Researcher: The target is a nonstructural protein, or possibly one domain of it: MAHSDAVYVIHDRLINADVFMFMAQHDGIAKGHLHSFCNRCRRTDFALYRVAAFDCVDDVMVPVNAERVYLCDAKPEYLEQEDGNFEA

The starting nanobody, numbered sequentially along its chain, is: QWQLVESGGGLVQAGGSLRLSCTASGFTFSELGFGWYRQTAGNEREWVAFITSGGKAVYADSVKGRFTISRDNAKNTVYLQMNSLKPEDTAVYYCATLVFERRPTVTLKYYWGQGTPVTVSS

Structure prediction before any mutation:
């Protein structure tokens, strides 16, 4: 069973659409997912939203709310440079 | 096109019983979980019970042992059997489900019925 307490989406600002959805236990973990997503895509035109929250009651994920909450935009510095990946 | 309709509310004496029904249309009912909530005037809605798509039920502490949630997938209906009713159970009762919608952003949205009032007299 999933152990996350919320559902998150990555919103692509270039196309004004959500392009990825995932679960995580809290916002800090979700921001790490955004960072990794940016590096896989090699761009940072994304924002992170939380779209639902859950409580766990007797091992059942009970929906608490479904409010779409803006968390942050990705930053250009999220893109990692491959130090030592190349030699001049 | 989707709709939830509650029924079965009414006036009942303390200690009595009522059975609420929530009929869903326009959904893939068997794939969804459903909750019952209640609201008194001037207060936020309070979660009462939830049933998973697989039929596992969980309850708020205030109703455990008195209320039973169940579902009939053939009739697209969720029930709340309310026994040993107390005056503090007086409220408007709502059923709800949480549905994913994608266009072009993902929206998780509660769908609510119009509510069925329950009054428990002392």
């Amino acid at each position: 069973m999933a152990h996350s307490d919320a559902v998150y989406v990555i919103h692509d600002r270039l196309i004004n659409a959500d392009v990825f959805m995932f679960m995580a236990q809290h916002d800090g973990i979700a921001k790490g997912h955004l960072h990794s997503f940016c590096n896989r895509c090699r761009r940072t035109d994304f924002a992170l939203y939380r779209v639902a929250a859950f409580d766990c009651v007797d091992d059942v994920m009970v929906p608490v709310n479904a409010e779409r909450v803006y968390l942050c935009d990705a930053k250009p510095e999220y893109l990692e440079q491959e130090d030592g990946n190349f030699e001049a | 096109q989707w709709q939830l309709v509650e029924s079965g509310g009414g006036l009942v004496q303390a200690g009595g019983s009522l059975r609420l029904s929530c009929t869903a249309s326009g959904f893939t009912f068997s794939e969804l979980g459903f909750g019952w909530y209640r609201q008194t005037a001037g207060n936020e809605r309070e979660w009462v019970a939830f049933i998973t798509s697989g039929g596992k039920a969980v309850y708020a502490d205030s109703v455990k042992g008195r209320f039973t949630i169940s579902r009939d997938n053939a009739k697209n209906t969720v029930y709340l059997q309310m026994n040993s009713l107390k005056p503090e159970d007086t409220a408007v009762y709502y059923c709800a489900t949480l549905v994913f919608e994608r266009r072009p952003t993902v929206t998780l949205k509660y769908y609510w019925g119009q509510g069925t009032p329950v009054t428990v007299s002392s």

Modeller: Every structure and binding effect here is computed rather than measured.

Researcher: Tell me what V58->F in the binder's CDR2, with L108->M in CDR3, does to affinity.

Modeller: It lowers predicted affinity. Neither design is placed reliably on the target, so contacts cannot explain why. The starting sequence remains the baseline.

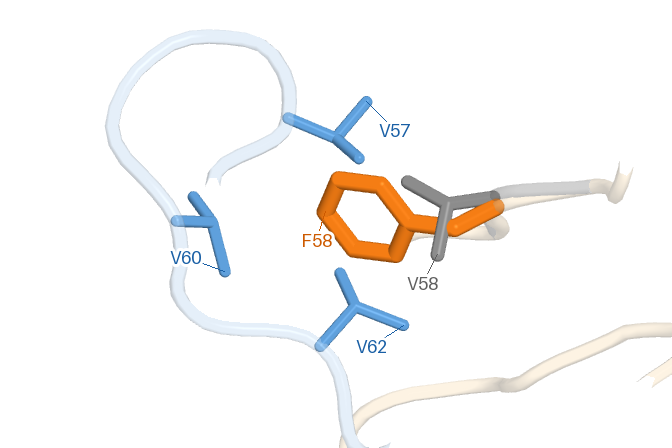
V58->F is shown near target V57, V60 and V62, with the old binder overlaid on the new pose, the old side chain gray, the new orange and target residues blue. These views use one predicted model apiece and draw its polar contacts as dashes; the description keeps to bonds found in a majority of the models.

Researcher: Would you expect P104->R with L108->M, both in CDR3, to help the binder engage?

Modeller: Yes, they should help. A credible pose emerges, with binder M108 against target V7 and binder R104 just grazing target A17. Neither substitution is tested alone, so they share the credit, and both enter the baseline.

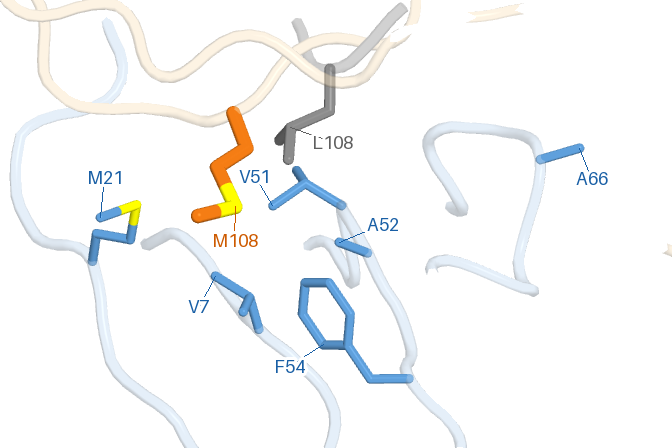
L108->M is shown among target V7, M21, V51 and A52.

Researcher: Does the CDR3 mutant with T107->H and M108->Y retain, exceed or fall short of the baseline's binding?

Modeller: It is predicted to fall short. In the baseline, T107 hydrogen-bonds to target D18 and M108 meets target V7, whereas the mutant has no dependable pose. One or both rings may be too bulky.

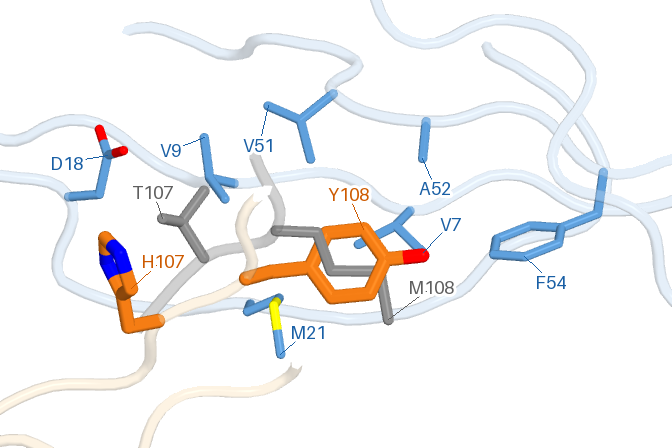
T107->H and M108->Y are shown near target V7, V9, D18 and M21.

Researcher: Would you expect Y110->L in CDR3 to destabilise the complex?

Modeller: No, the modelled complex is greatly stabilised, and this becomes the baseline. Leucine keeps tyrosine's packing against target P63, N65 and A66, but gives up A52 and a hydrogen bond to the N65 backbone. Binder W47 gains a hydrogen bond to target D55, and binder R104 one to the backbone of target N16. Binder T105 and V106 lose bonds to target D18's backbone, and binder W112 leaves target A66. The smaller side chain may let the whole interface settle better.

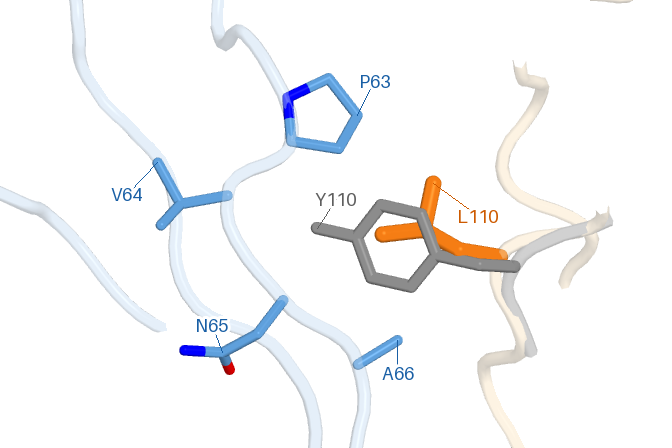
Y110->L is shown beside target P63, N65 and A66, with the old binder overlaid on the new pose.

Researcher: Does the CDR3 mutant with L98->W and R104->N gain or lose affinity?

Modeller: It loses a great deal of predicted affinity. Tryptophan keeps leucine's contact with target P63 but loses F54. Asparagine touches target A17 but lacks arginine's hydrogen bonds to the I15 and N16 backbone. Binder W47 also loses its bond to target D55, and a new salt bridge from binder K64 to target D58 apparently cannot compensate.

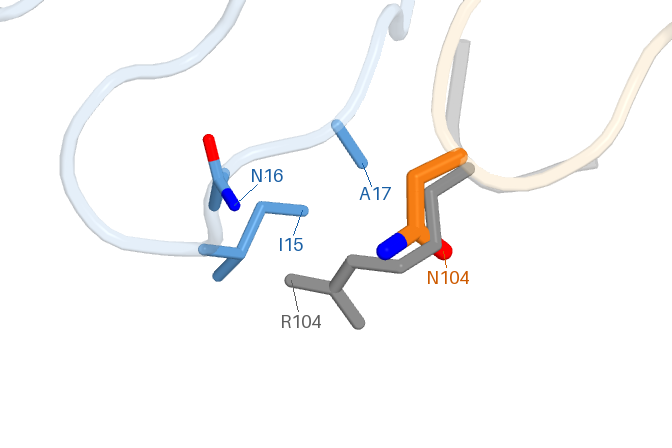
R104->N is shown beside target I15, N16 and A17.

Researcher: Tell me what T52->S in CDR2 does to affinity.

Modeller: It leaves predicted affinity about unchanged. Without threonine's methyl group, the contact with target V60 goes, while binder K56 gains packing against target D58. The lost contact seems dispensable, but the baseline keeps T52.

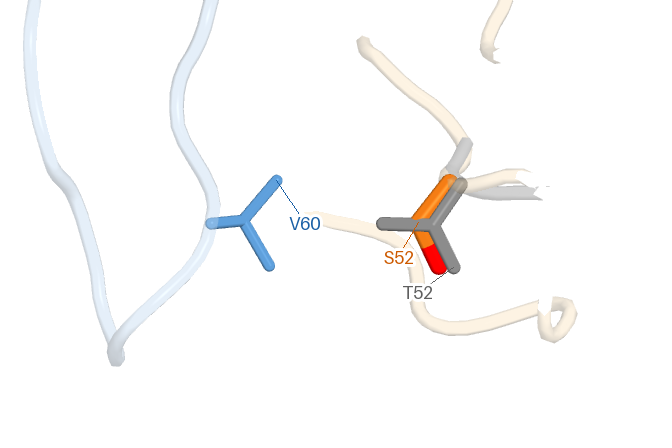
T52->S is shown beside target V60.

Researcher: Would you expect T105->N in CDR3 to help engagement?

Modeller: No, modelled engagement seems unaffected. Asparagine rests against target D18 and R68 as threonine does, adding hydrogen bonds to H11 and the D18 backbone, while binder R104 loses its packing against target N16. The new bonds may only repay the cost of displacing water.

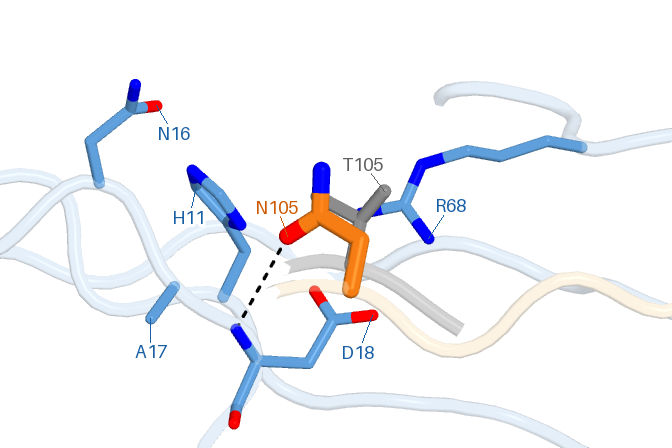
T105->N is shown near target H11, D18 and R68.

Researcher: Does T52->I retain, exceed or fall short of the baseline's binding?

Modeller: It is expected to retain it. Isoleucine touches target V60 just as threonine does, so extra hydrophobic bulk at this CDR2 position seems to add little.

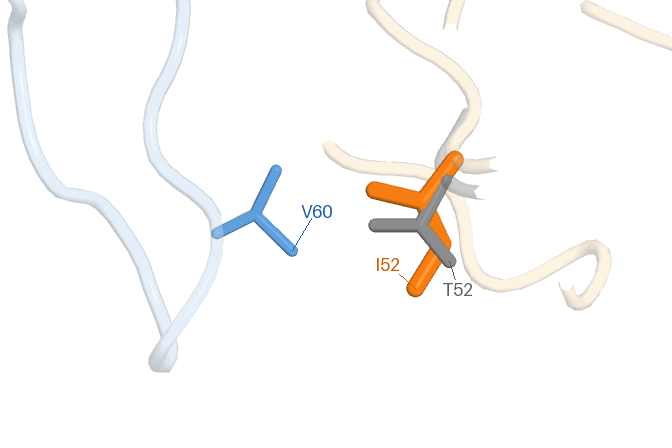
T52->I is shown beside target V60.

Researcher: Would you expect L98->I to destabilise the complex?

Modeller: No, predicted stability stays about the same. Both isomers lie against target F54 and P63, although binder R104 stops packing against target N16. This hydrophobic patch appears to accept either branching pattern.

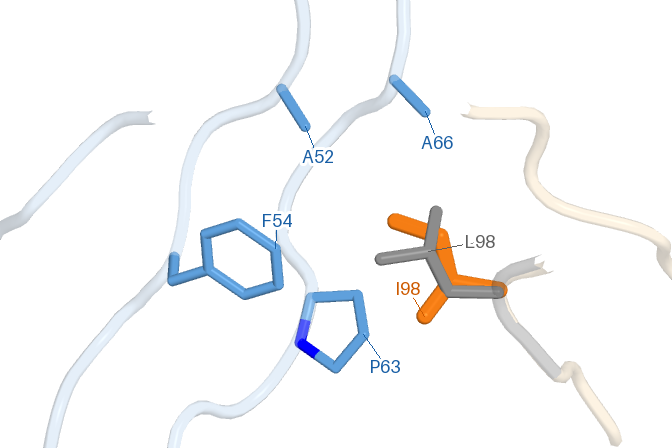
L98->I is shown near target A52, F54, P63 and A66.

Researcher: Does restoring two starting residues, through R104->P and M108->L, gain or lose affinity?

Modeller: It loses affinity in the prediction. Proline keeps the main-chain bond with target D18 but cannot donate arginine's hydrogen bonds to I15 and N16. Leucine holds target V51 and A52 but misses V7, which the longer methionine reaches. Binder L110 also leaves target A66. Either substitution could be responsible.

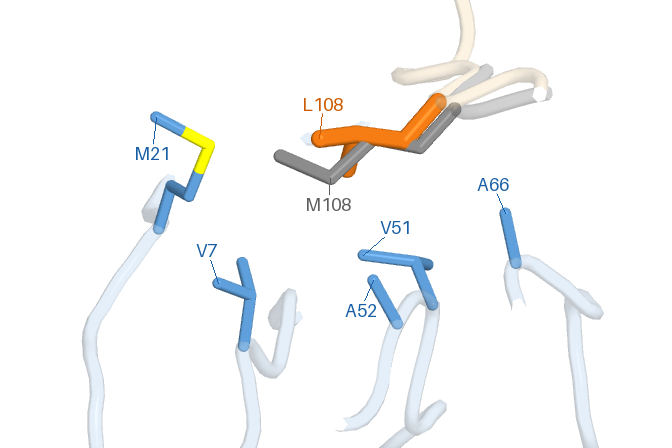
M108->L is shown among target V7, V51 and A52.

Researcher: Is the mutant with V58->M and L110->S worse at binding than the baseline?

Modeller: Yes, it is predicted to be worse. Methionine adds target V62 to valine's contacts with V57 and V60. Serine hydrogen-bonds to the backbone of target A66 but drops leucine's contacts with P63 and N65. The pose shifts, taking binder F50 and T52 off target V60. Lost nonpolar packing may be the cause, though the two substitutions cannot be separated.

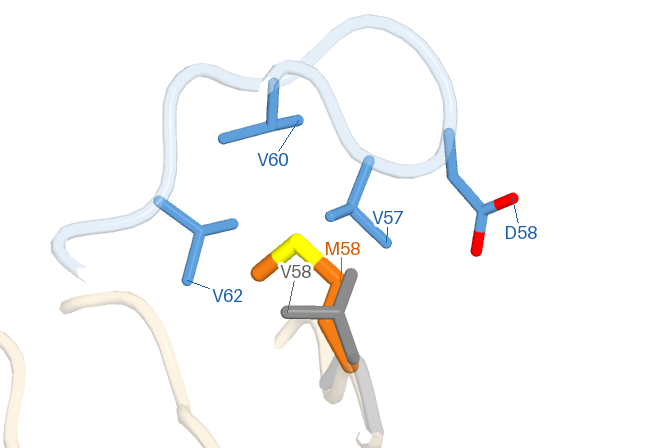
V58->M is shown near target V57, V60 and V62, with the old binder overlaid on the new pose.

Researcher: Tell me what S53->P in CDR2, with T105->N, does to affinity.

Modeller: Computed affinity hardly moves. Neither serine nor proline at binder position 53 touches the target consistently. Asparagine again bonds to target H11 and the D18 backbone without evident benefit.

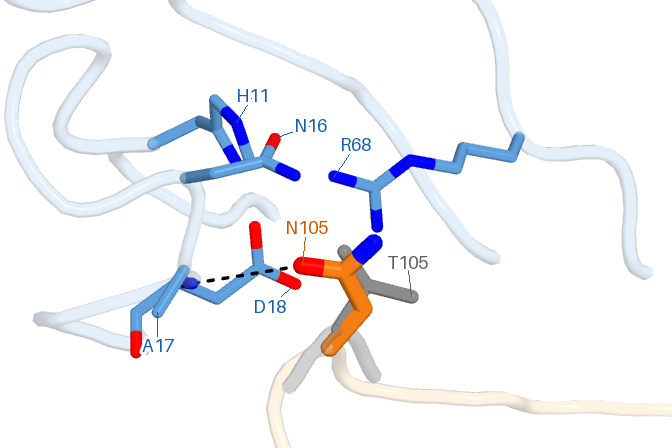
T105->N is shown among target H11, N16, D18 and R68.

Researcher: Would you expect R104->W with M108->Q to help engagement?

Modeller: No, they are predicted to hinder it severely. Tryptophan keeps only the main-chain bond with target D18, losing I15 and N16. Glutamine hydrogen-bonds to the backbone of target V51 and A66 but loses methionine's packing against V7 and A52. An amide probably suits that greasy patch poorly, although both substitutions may contribute.

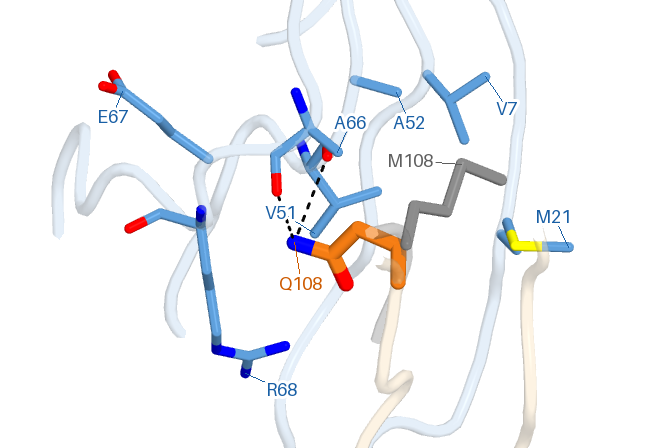
M108->Q is shown among target V7, V51, A52 and A66.

Researcher: How does binding with F50->S in CDR2 and L98->S in CDR3 compare with the baseline?

Modeller: It falls far short in the prediction. In the baseline, F50 covers target V60, V62 and P63, while L98 covers target F54 and P63. With two small polar serines, no reliable pose remains, suggesting that this hydrophobic cluster anchors the binder.

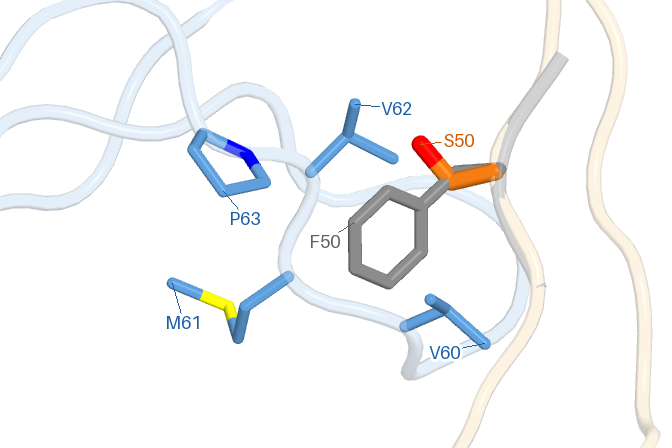
F50->S is shown near target V60, V62 and P63, with the mutant overlaid on the earlier design's pose.

Researcher: Would you expect T105->E to destabilise the complex?

Modeller: No, modelled stability stays much the same. Glutamate keeps the contacts with target D18 and R68, reaches H11 and forms a salt bridge with R68, while binder R104 loses packing against target N16. Desolvating the charges may cancel their attraction.

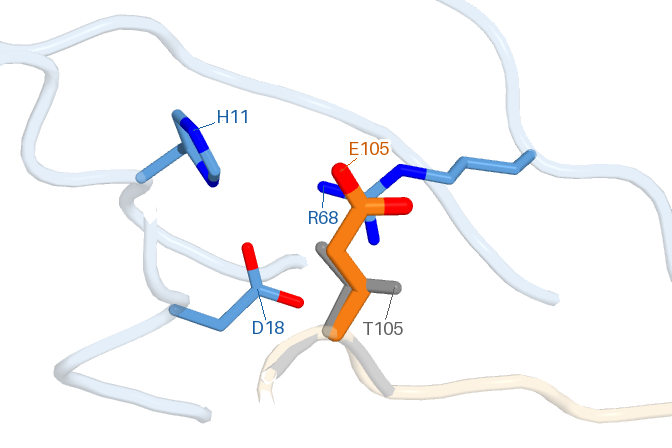
T105->E is shown beside target H11, D18 and R68.

Researcher: Does pairing T105->E with R103->G, also in CDR3, gain or lose affinity?

Modeller: Neither; predicted affinity is essentially unchanged. The salt bridge to target R68 appears again, and binder position 103 makes no lasting contact as arginine or glycine, so that side chain seems unnecessary.

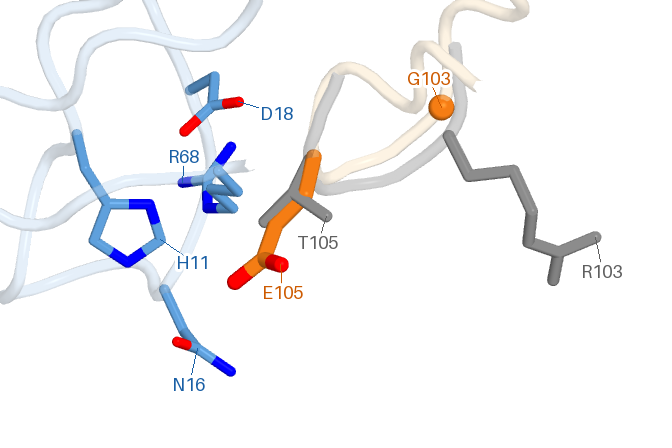
T105->E and R103->G are shown near target H11, N16, D18 and R68.

Researcher: Is L98->W alone worse at binding than the baseline?

Modeller: Yes, its computed binding is worse. Tryptophan again keeps target P63 and loses F54. Binder F100 moves from target M21 to V7 and A52, binder M108 loses target V7, and binder W47 loses its bond to target D55. The large ring seems to disturb its neighbours. The steeper drop when R104->N accompanies it suggests that replacing the arginine has its own cost.

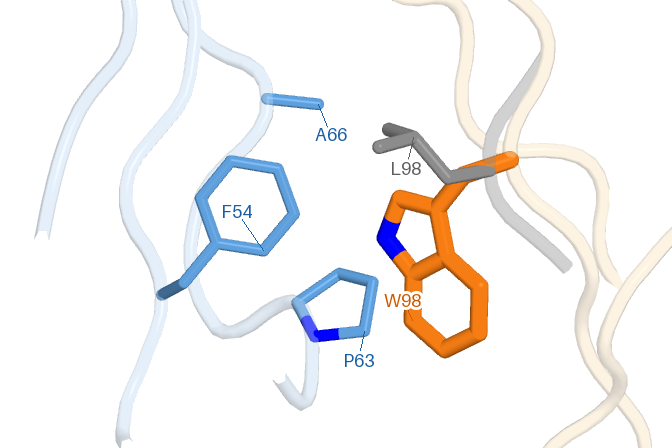
L98->W is shown near target F54, P63 and A66.

Researcher: Tell me what L110->M does to affinity.

Modeller: It should leave it about unchanged, according to the prediction. Methionine keeps target P63 and N65 but not A66, and binder R104 loses packing against target N16. Another medium-sized nonpolar side chain seems acceptable here.

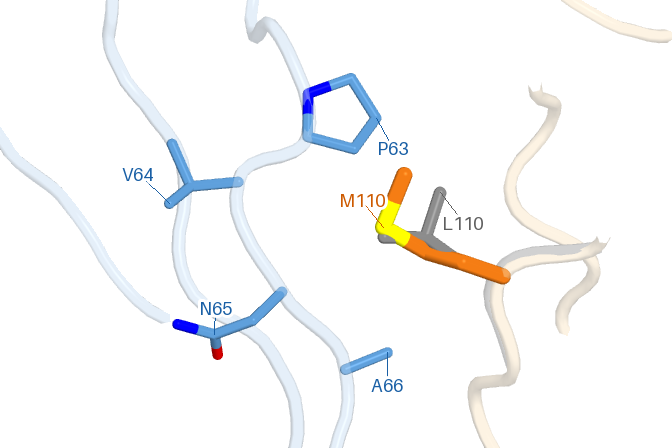
L110->M is shown beside target P63, N65 and A66.

Researcher: Which design comes out best overall?

Modeller: The one carrying P104->R, L108->M and Y110->L, predicted to bind far better than the start: QWQLVESGGGLVQAGGSLRLSCTASGFTFSELGFGWYRQTAGNEREWVAFITSGGKAVYADSVKGRFTISRDNAKNTVYLQMNSLKPEDTAVYYCATLVFERRRTVTMKLYWGQGTPVTVSS

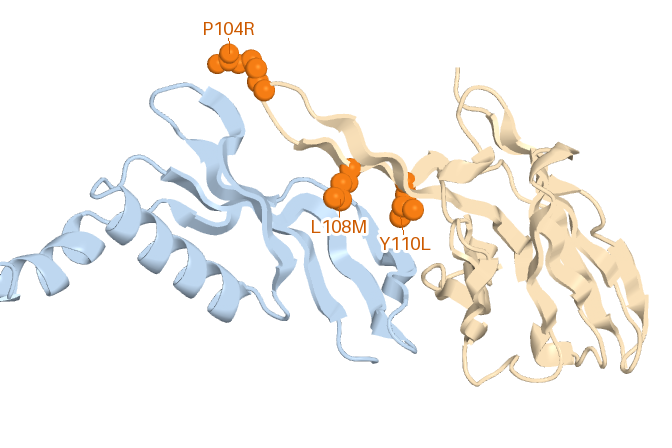
The final complex is shown with the target pale blue, the binder pale orange and side chains that differ from the start as orange spheres.

Researcher: What does this target want from a binder?

Modeller: The predictions favor hydrophobic side chains fitted to its strands. Binder W47, F50 and V58 together cover target V57, V60, V62 and P63, while leucine or isoleucine at binder position 98 meets target F54 and P63. They favor methionine at binder position 108, spanning target V7, V51 and A52, and leucine or methionine at 110, against target P63 and N65.

Hydrogen bonds surround that packing. Binder R104 reaches the backbone of target I15 and N16, and binder framework residues Y37 and W47 bond to the target's P63 backbone and D55 respectively. Binder positions 52, 53, 103 and 105 tolerate the substitutions tried, with no predicted gain from extra polar contacts at 105.

The predictions argue against tryptophan at binder position 98 and tyrosine at 110. From paired substitutions only, they also discourage replacing R104 or putting polar side chains at 50, 98, 108 or 110.